Engineer: The target is a CPXCG motif-containing cysteine-rich protein from Bdellovibrio: MDYKVICPHCREKFAMTLYHEDGDDQEFIYDCEVCCHPIAIQAHWDQEHRRFSLNVGRGDGYDEMPI

The starting design is an 84-residue minibinder: GYYEYYYYDGERLIIIIENEDIVIEIYVIPIEDGYLYIIRISRRRRNGEILPPRLRKRIRLRATAREIRRVLRRLIRRIRRRLQ

Here is the predicted structure of the unmutated complex.
Amino acid sequence: MDYKVICPHCREKFAMTLYHEDGDDQEFIYDCEVCCHPIAIQAHWDQEHRRFSLNVGRGDGYDEMPI
Amino acid sequence: GYYEYYYYDGERLIIIIENEDIVIEIYVIPIEDGYLYIIRISRRRRNGEILPPRLRKRIRLRATAREIRRVLRRLIRRIRRRLQ
């Protein structure tokens, strides 16, 4: 399923494909294709609406990933 | 075409799927309540240099060993189609 995301840095809109079979809770850092700044995305499966709910924010300072 | 490499380092399963443009790394780590898998996607320059990852994804999955194998099989099949 495709989700529309607005970059919190440059406000450019892009599509992101997420797959429920990959997990109910997904966390990732993605570098914006336009401004190259990191975007932090947290995706949580909403069973009632059968889609992901996304929290999008700035990814600055997320160089360390927990083990 | 693409190439696939599988490696177990004693703690985690490492899967690398790549072609001349893209390198995809998957790390699968057993944890107390399931599995943690980490996906990194990097681009490759024409000279072969691998750039810093543009996507770094971490997923915690409550799953049995059987279930994680199914998830990985589907993920890898999806990657293979994209890299063809």

Where do they meet?

Analyst: All structures and binding effects here are computed, not measured. Binder strand 5 pairs with a target strand: R54, R56 and R58 make backbone hydrogen bonds to target D31, I29 and E27. Between them, binder L55 and K57 lie against target F28, while I59 meets target D22 and Q26. The site is acidic, and binder arginines supply several salt bridges.

Engineer: The first step combines R54N, K57N and I59Y. How does it rank against the start?

Analyst: Below it in predicted binding. These strand 5 edits remove the charge pairing with target E33, shorten the side chain reaching target Q26 and F28, and put a ring beside target D22. The variant has no reliable pose, and the effects cannot be separated.

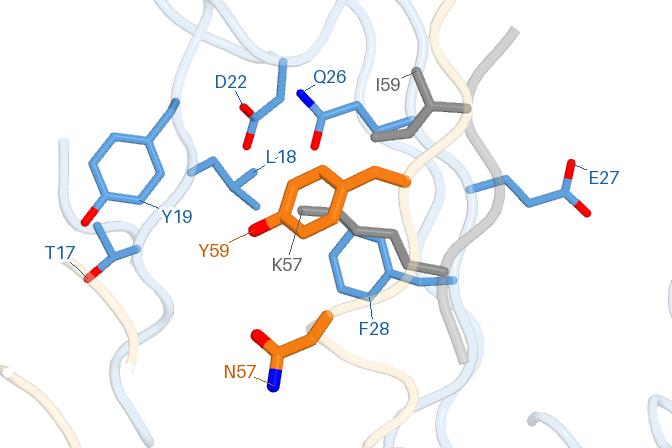
Binder K57N and I59Y overlaid on the earlier pose near target D22, Q26 and F28, with old side chains gray, new ones orange and target residues blue. These views use one predicted model apiece and draw its polar contacts as dashes; the text goes by what most predictions agree on, which may be fewer bonds.

Engineer: How does K57M alone alter recognition of the target?

Analyst: Predicted recognition worsens. Methionine lacks the amine that hydrogen-bonds to target Q26. That may matter in this design, but the new placement is too uncertain to tell.

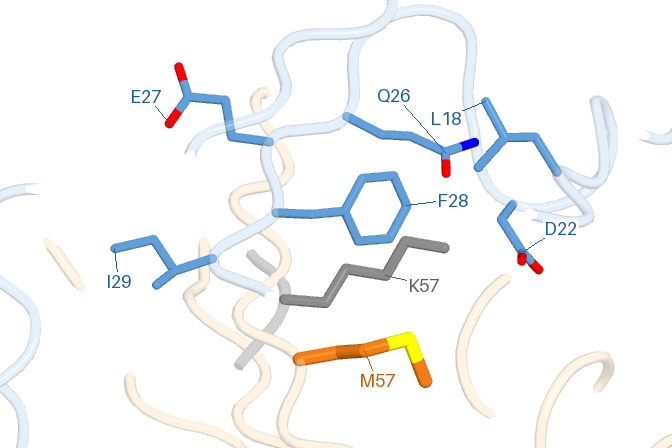
Binder K57M beside target D22, Q26 and F28.

Engineer: Does I38V disrupt association?

Analyst: No, modelled association is about the same. On strand 4, isoleucine has no consistent target contact, and valine only grazes target I67. Binder Y37 gains packing against target D22, but the edit is not kept.

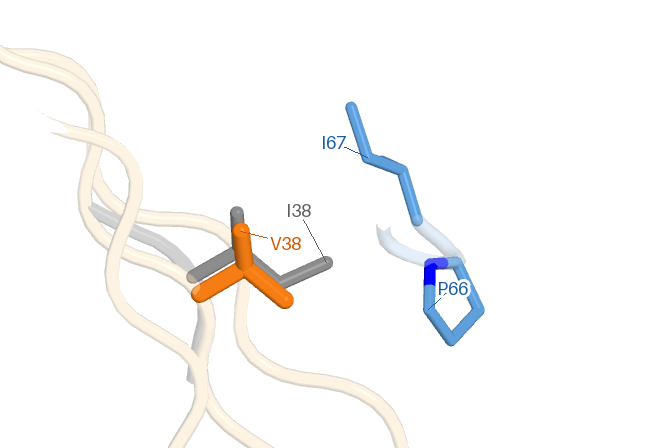
Binder I38V with target P66 and I67.

Engineer: Where does Y35E with L55P rank?

Analyst: Below the running best, by prediction. Y35 on strand 4 has no lasting contact, whereas L55 rests on target F28 and Y30. Proline could sacrifice that packing and distort the pairing strand, though no dependable pose confirms it.

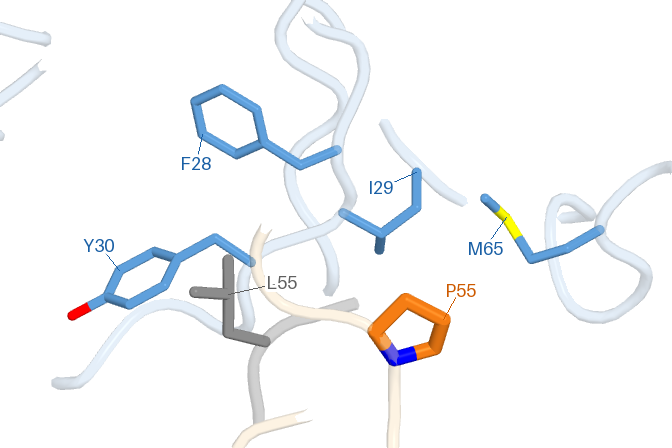
Binder L55P overlaid on the earlier pose near target F28 and Y30.

Engineer: What do Y37N, L55V, R58Y and R78Y do to recognition?

Analyst: It is predicted to worsen. Originally, Y37 hydrogen-bonds to the backbone of target D22 and L55 covers the target's aromatic rings. R58 pairs with target E27, and R78, on the helix, with target E21 and D22. Losing both charges could hurt, but the new contacts are unresolved.

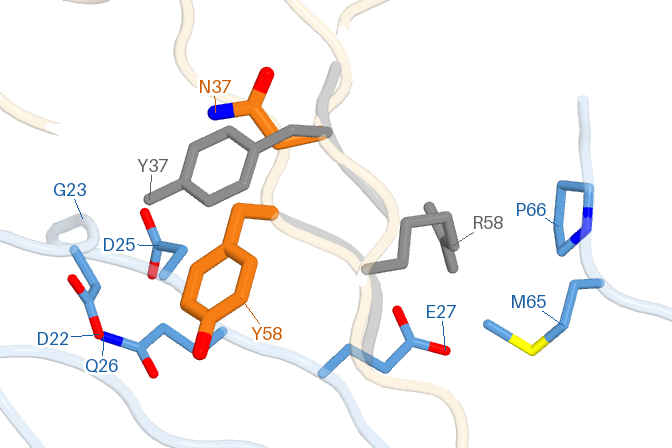
Binder R58Y and Y37N overlaid on the earlier pose near target D22, E27 and M65.

Engineer: Do P53K and R56L disrupt association?

Analyst: Yes, in the prediction. Loop residue P53 only brushes target D31, while R56 forms a salt bridge with it and lies against target I29. Leucine cannot keep that bridge, but the pose is uncertain and either edit could be responsible.

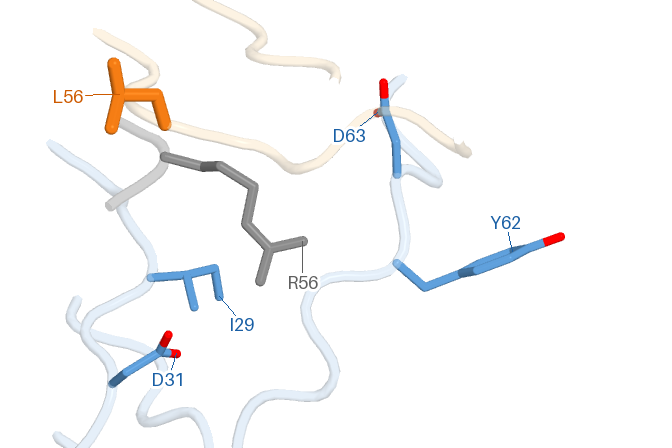
Binder R56L near target I29 and D31.

Engineer: How do R43E, I59H and R78Y rank together?

Analyst: Below the running best in computed binding. R43E puts an acid where arginine paired with target E33, which suggests repulsion. R78Y removes another positive charge, and I59H brings a polar ring toward target D22 and Q26. No trustworthy pose emerges.

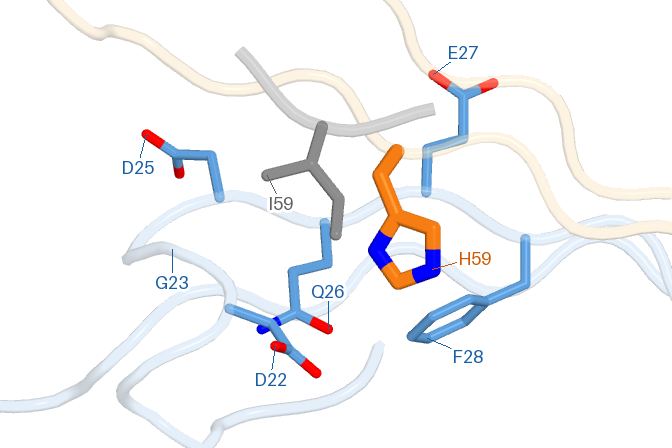
Binder I59H near target D22 and Q26.

Engineer: How do I22E and I59V alter recognition?

Analyst: Predicted recognition improves, and both edits enter the running best. Valine keeps the packing against target Q26 and gives up target D22, while binder I29 gains contact with target I67. Position 22, on strand 3, has no stable target contact either way. A smaller residue at 59 may let the binder settle differently, but neither edit is isolated.

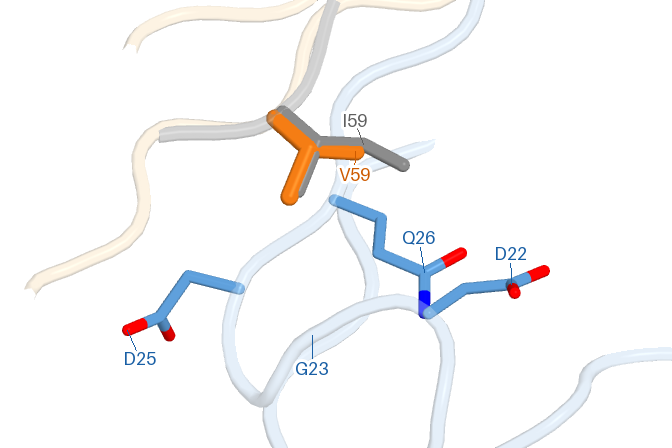
Binder I59V near target D22, D25 and Q26.

Engineer: Do V59Y and R78M disrupt association?

Analyst: Yes, the predicted disruption is large. Tyrosine may crowd the spot where valine meets target Q26, and methionine cannot replace the salt bridges to target E21 and D22. Both are inferences, since the variant cannot be placed reliably.

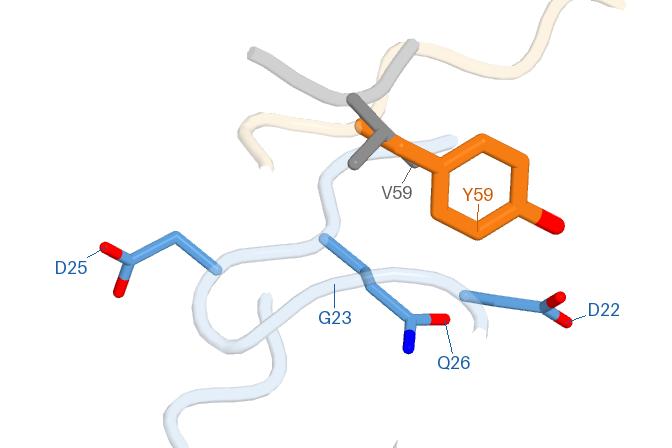
Binder V59Y beside target D22 and Q26.

Engineer: Where does K57A rank?

Analyst: Below the running best in modelled binding. Lysine now bridges to target D22, hydrogen-bonds to target Q26 and lies along target Q26 and F28. Alanine retains only the contact with target F28, so it is probably too short.

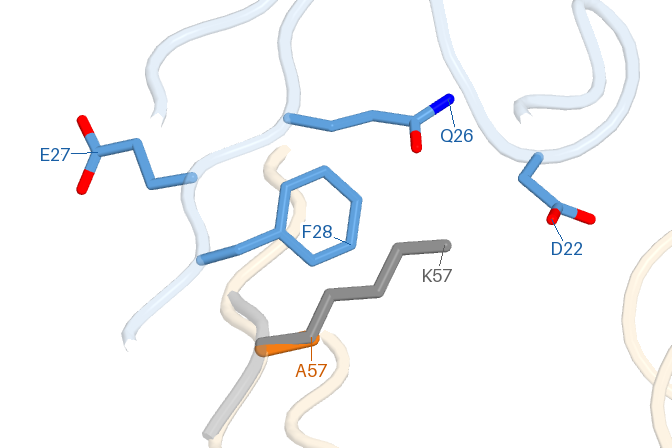
Binder K57A near target D22, Q26 and F28.

Engineer: What does P53I do to recognition?

Analyst: Computed recognition worsens. Proline's faint contact with target D31 does not explain this, and isoleucine's placement is unclear. Proline's rigidity may help shape the loop entering strand 5.

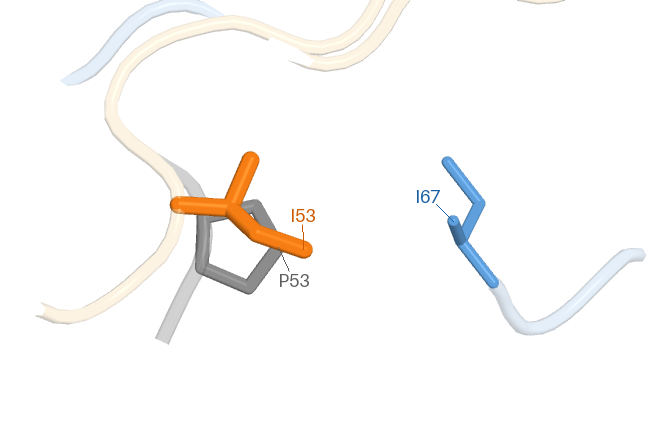
Binder P53I with target I67.

Engineer: Does K57M disrupt association in the current design?

Analyst: No, it is predicted to promote association, and it is kept. Methionine gives up lysine's polar bonds but packs against target D22, Q26 and F28. Binder R74 also loses its salt bridge to target E21. A long nonpolar chain seems to suit this surface, yet the same edit hurt before I22E and I59V, so its value depends on the surrounding design.

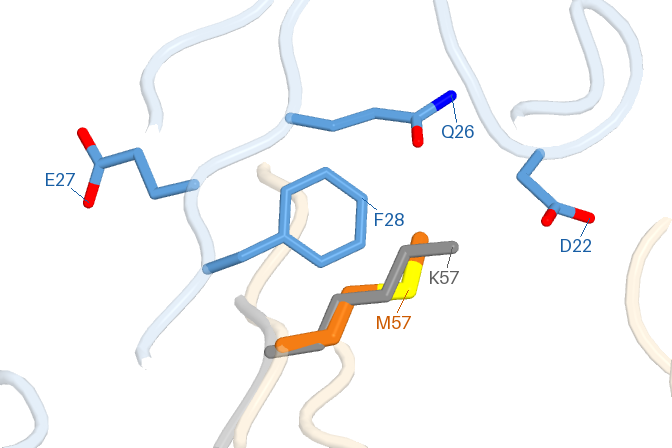
Binder K57M with target D22, Q26 and F28.

Engineer: How does M57K with V59I rank?

Analyst: Below the running best, as predicted. Lysine recovers its bonds to target D22 and Q26, and isoleucine again touches target D22. Added contacts need not help, perhaps because burying a charge means stripping away its water.

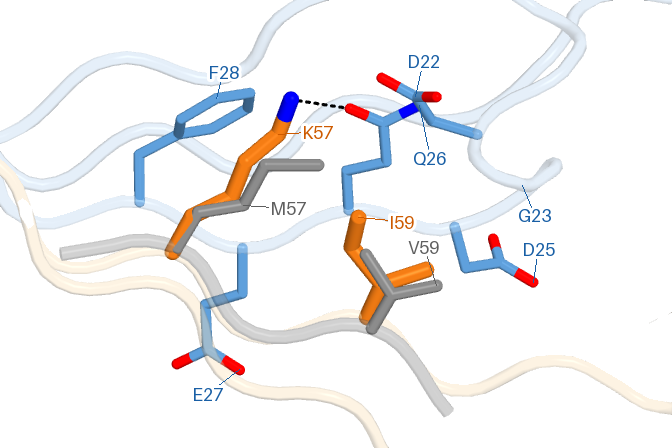
Binder M57K and V59I near target D22, Q26 and F28.

Engineer: How do L55F, R56Y, R58P and V59H change recognition?

Analyst: It is predicted to worsen greatly. All four sit on the pairing strand. Proline lacks the amide hydrogen used in strand pairing, threatening the backbone link to target E27, while rings replace the side chains meeting target Q26, F28, I29 and Y30. Without a credible pose, the cause stays open.

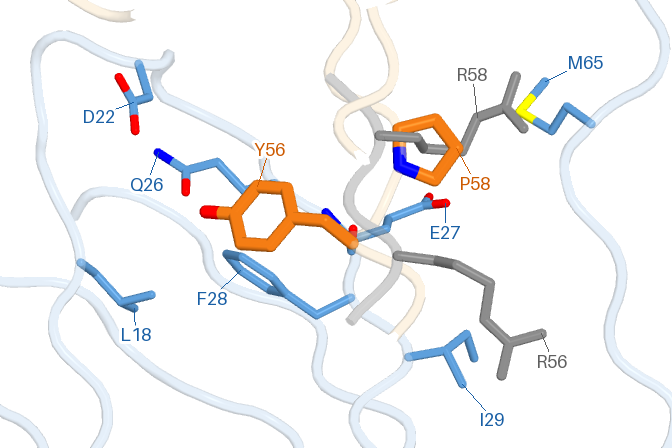
Binder R56Y and R58P overlaid on the earlier pose near target E27, I29 and M65.

Engineer: Do R54K, R58S and V59T disrupt association?

Analyst: Yes, modelled association suffers. Lysine keeps the backbone bond to target D31 and the bridge to target E33, but loses packing there. Serine keeps its backbone bond but no longer covers target E27 and M65. Threonine adds hydrogen bonds to the backbone of target D22 and D25. The strands still pair, so lost side-chain packing is a plausible cost.

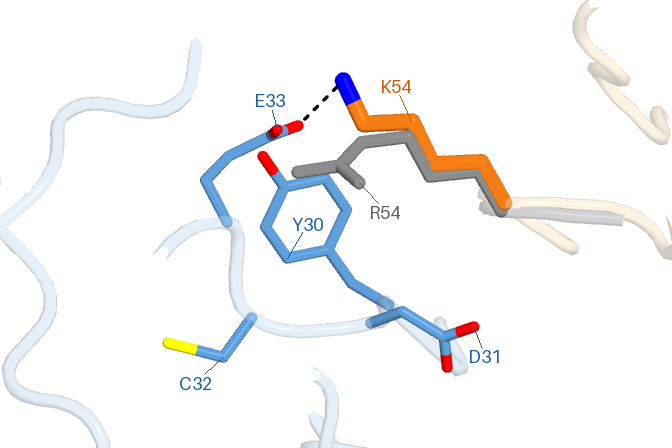
Binder R54K near target D31 and E33.

Engineer: Where do Y27E, I29Q, L36V and I38V rank?

Analyst: Above the running best in predicted binding, so all four carry forward. On strands 3 and 4, only binder I29 previously packed against target I67, with L36 skimming it. Now all four positions do, and binder R58 hydrogen-bonds to the backbone of target P66. Binder Y37 and R74 lose packing on target D22 and E21. The sheet may now cradle the target's tail better, although I38V alone made little difference earlier.

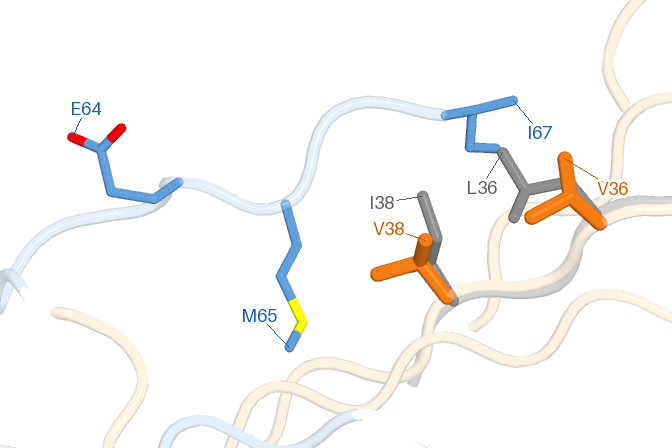
Binder I38V and L36V near target M65 and I67.

Engineer: How do I39V, R62N and R74L alter recognition?

Analyst: Predicted recognition improves greatly, and all three are kept. On the helix, R74 hardly reaches target E21, whereas leucine packs against it, plausibly along the glutamate's nonpolar stem. Positions 39 and 62, in strand 4 and a loop, have no persistent target contact but could act through the fold. Binder L55 loses contact with target F28, and M57 with target Q26, so the contacts only partly explain the gain.

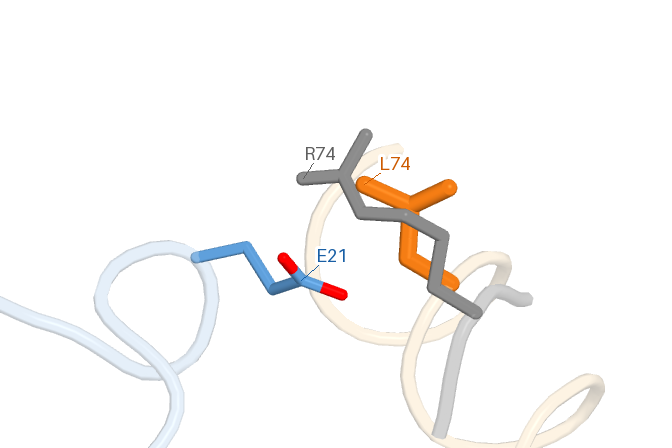
Binder R74L beside target E21.

Engineer: Do Y37N and R78M disrupt association?

Analyst: Yes, severely in the prediction. Y37 bonds to the backbone of target D22, while R78 lies on target Y19 and bridges to target E21 and D22. Asparagine is shorter and methionine uncharged, so this anchor may be lost, though the pose is unresolved.

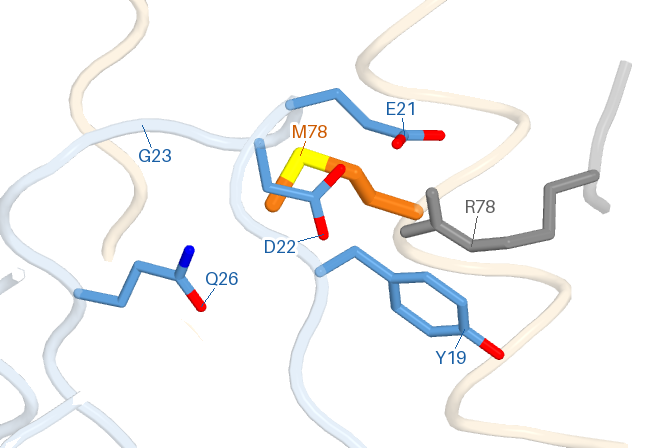
Binder R78M overlaid on the earlier pose near target Y19, E21 and D22.

Engineer: How do E27Y, R45K and M57K rank?

Analyst: Far below the running best in computed binding. Binder position 27 still touches target I67, loop position 45 still has no regular contact, and lysine regains its bonds to target D22 and Q26. The contacts do not explain so large a drop.

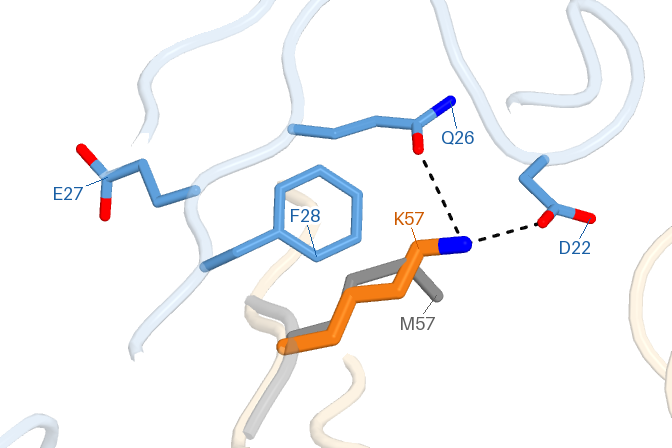
Binder M57K near target D22, Q26 and F28.

Engineer: Which design is best overall?

Analyst: The one carrying I22E, Y27E, I29Q, L36V, I38V, I39V, K57M, I59V, R62N and R74L. Its predicted binding is far better than the start's, and its interface is modelled with confidence: GYYEYYYYDGERLIIIIENEDEVIEIEVQPIEDGYVYVVRISRRRRNGEILPPRLRMRVRLNATAREIRRVLRLLIRRIRRRLQ

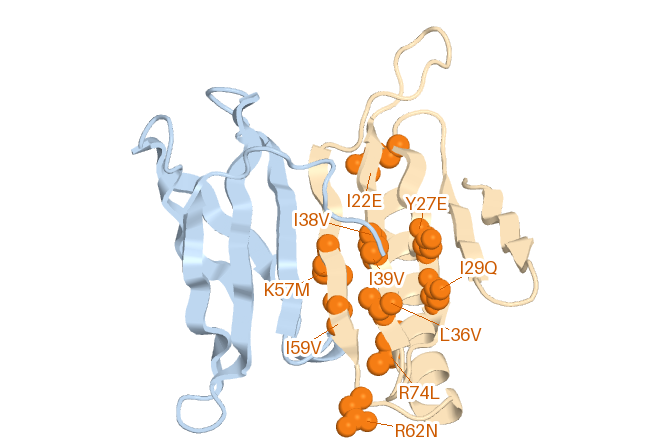
The final complex, with the target pale blue, the binder pale orange and side chains that differ from the start as orange spheres.

Engineer: What does this target want from a binder?

Analyst: The predictions favor an intact strand pairing with target E27, I29 and D31 through binder positions 58, 56 and 54. Alongside it, they favor leucine at 55 against target Y30, a compact valine at 59 against target Q26 and, once I22E and I59V are present, methionine at 57 against target F28.

They also favor arginines at 43 and 54 for target E33, at 58 for target E27, and at 78 for target E21 and D22, supported by binder Y37 and L74. Valines at 36 and 38, with binder E27 and Q29, accommodate target I67.

Variants with proline in the pairing strand, rings at 59, alanine at 57, or replacements for binder P53 or R78 all fare worse in the predictions. Most of those edits come in combinations, so they are cautions rather than rules for single positions.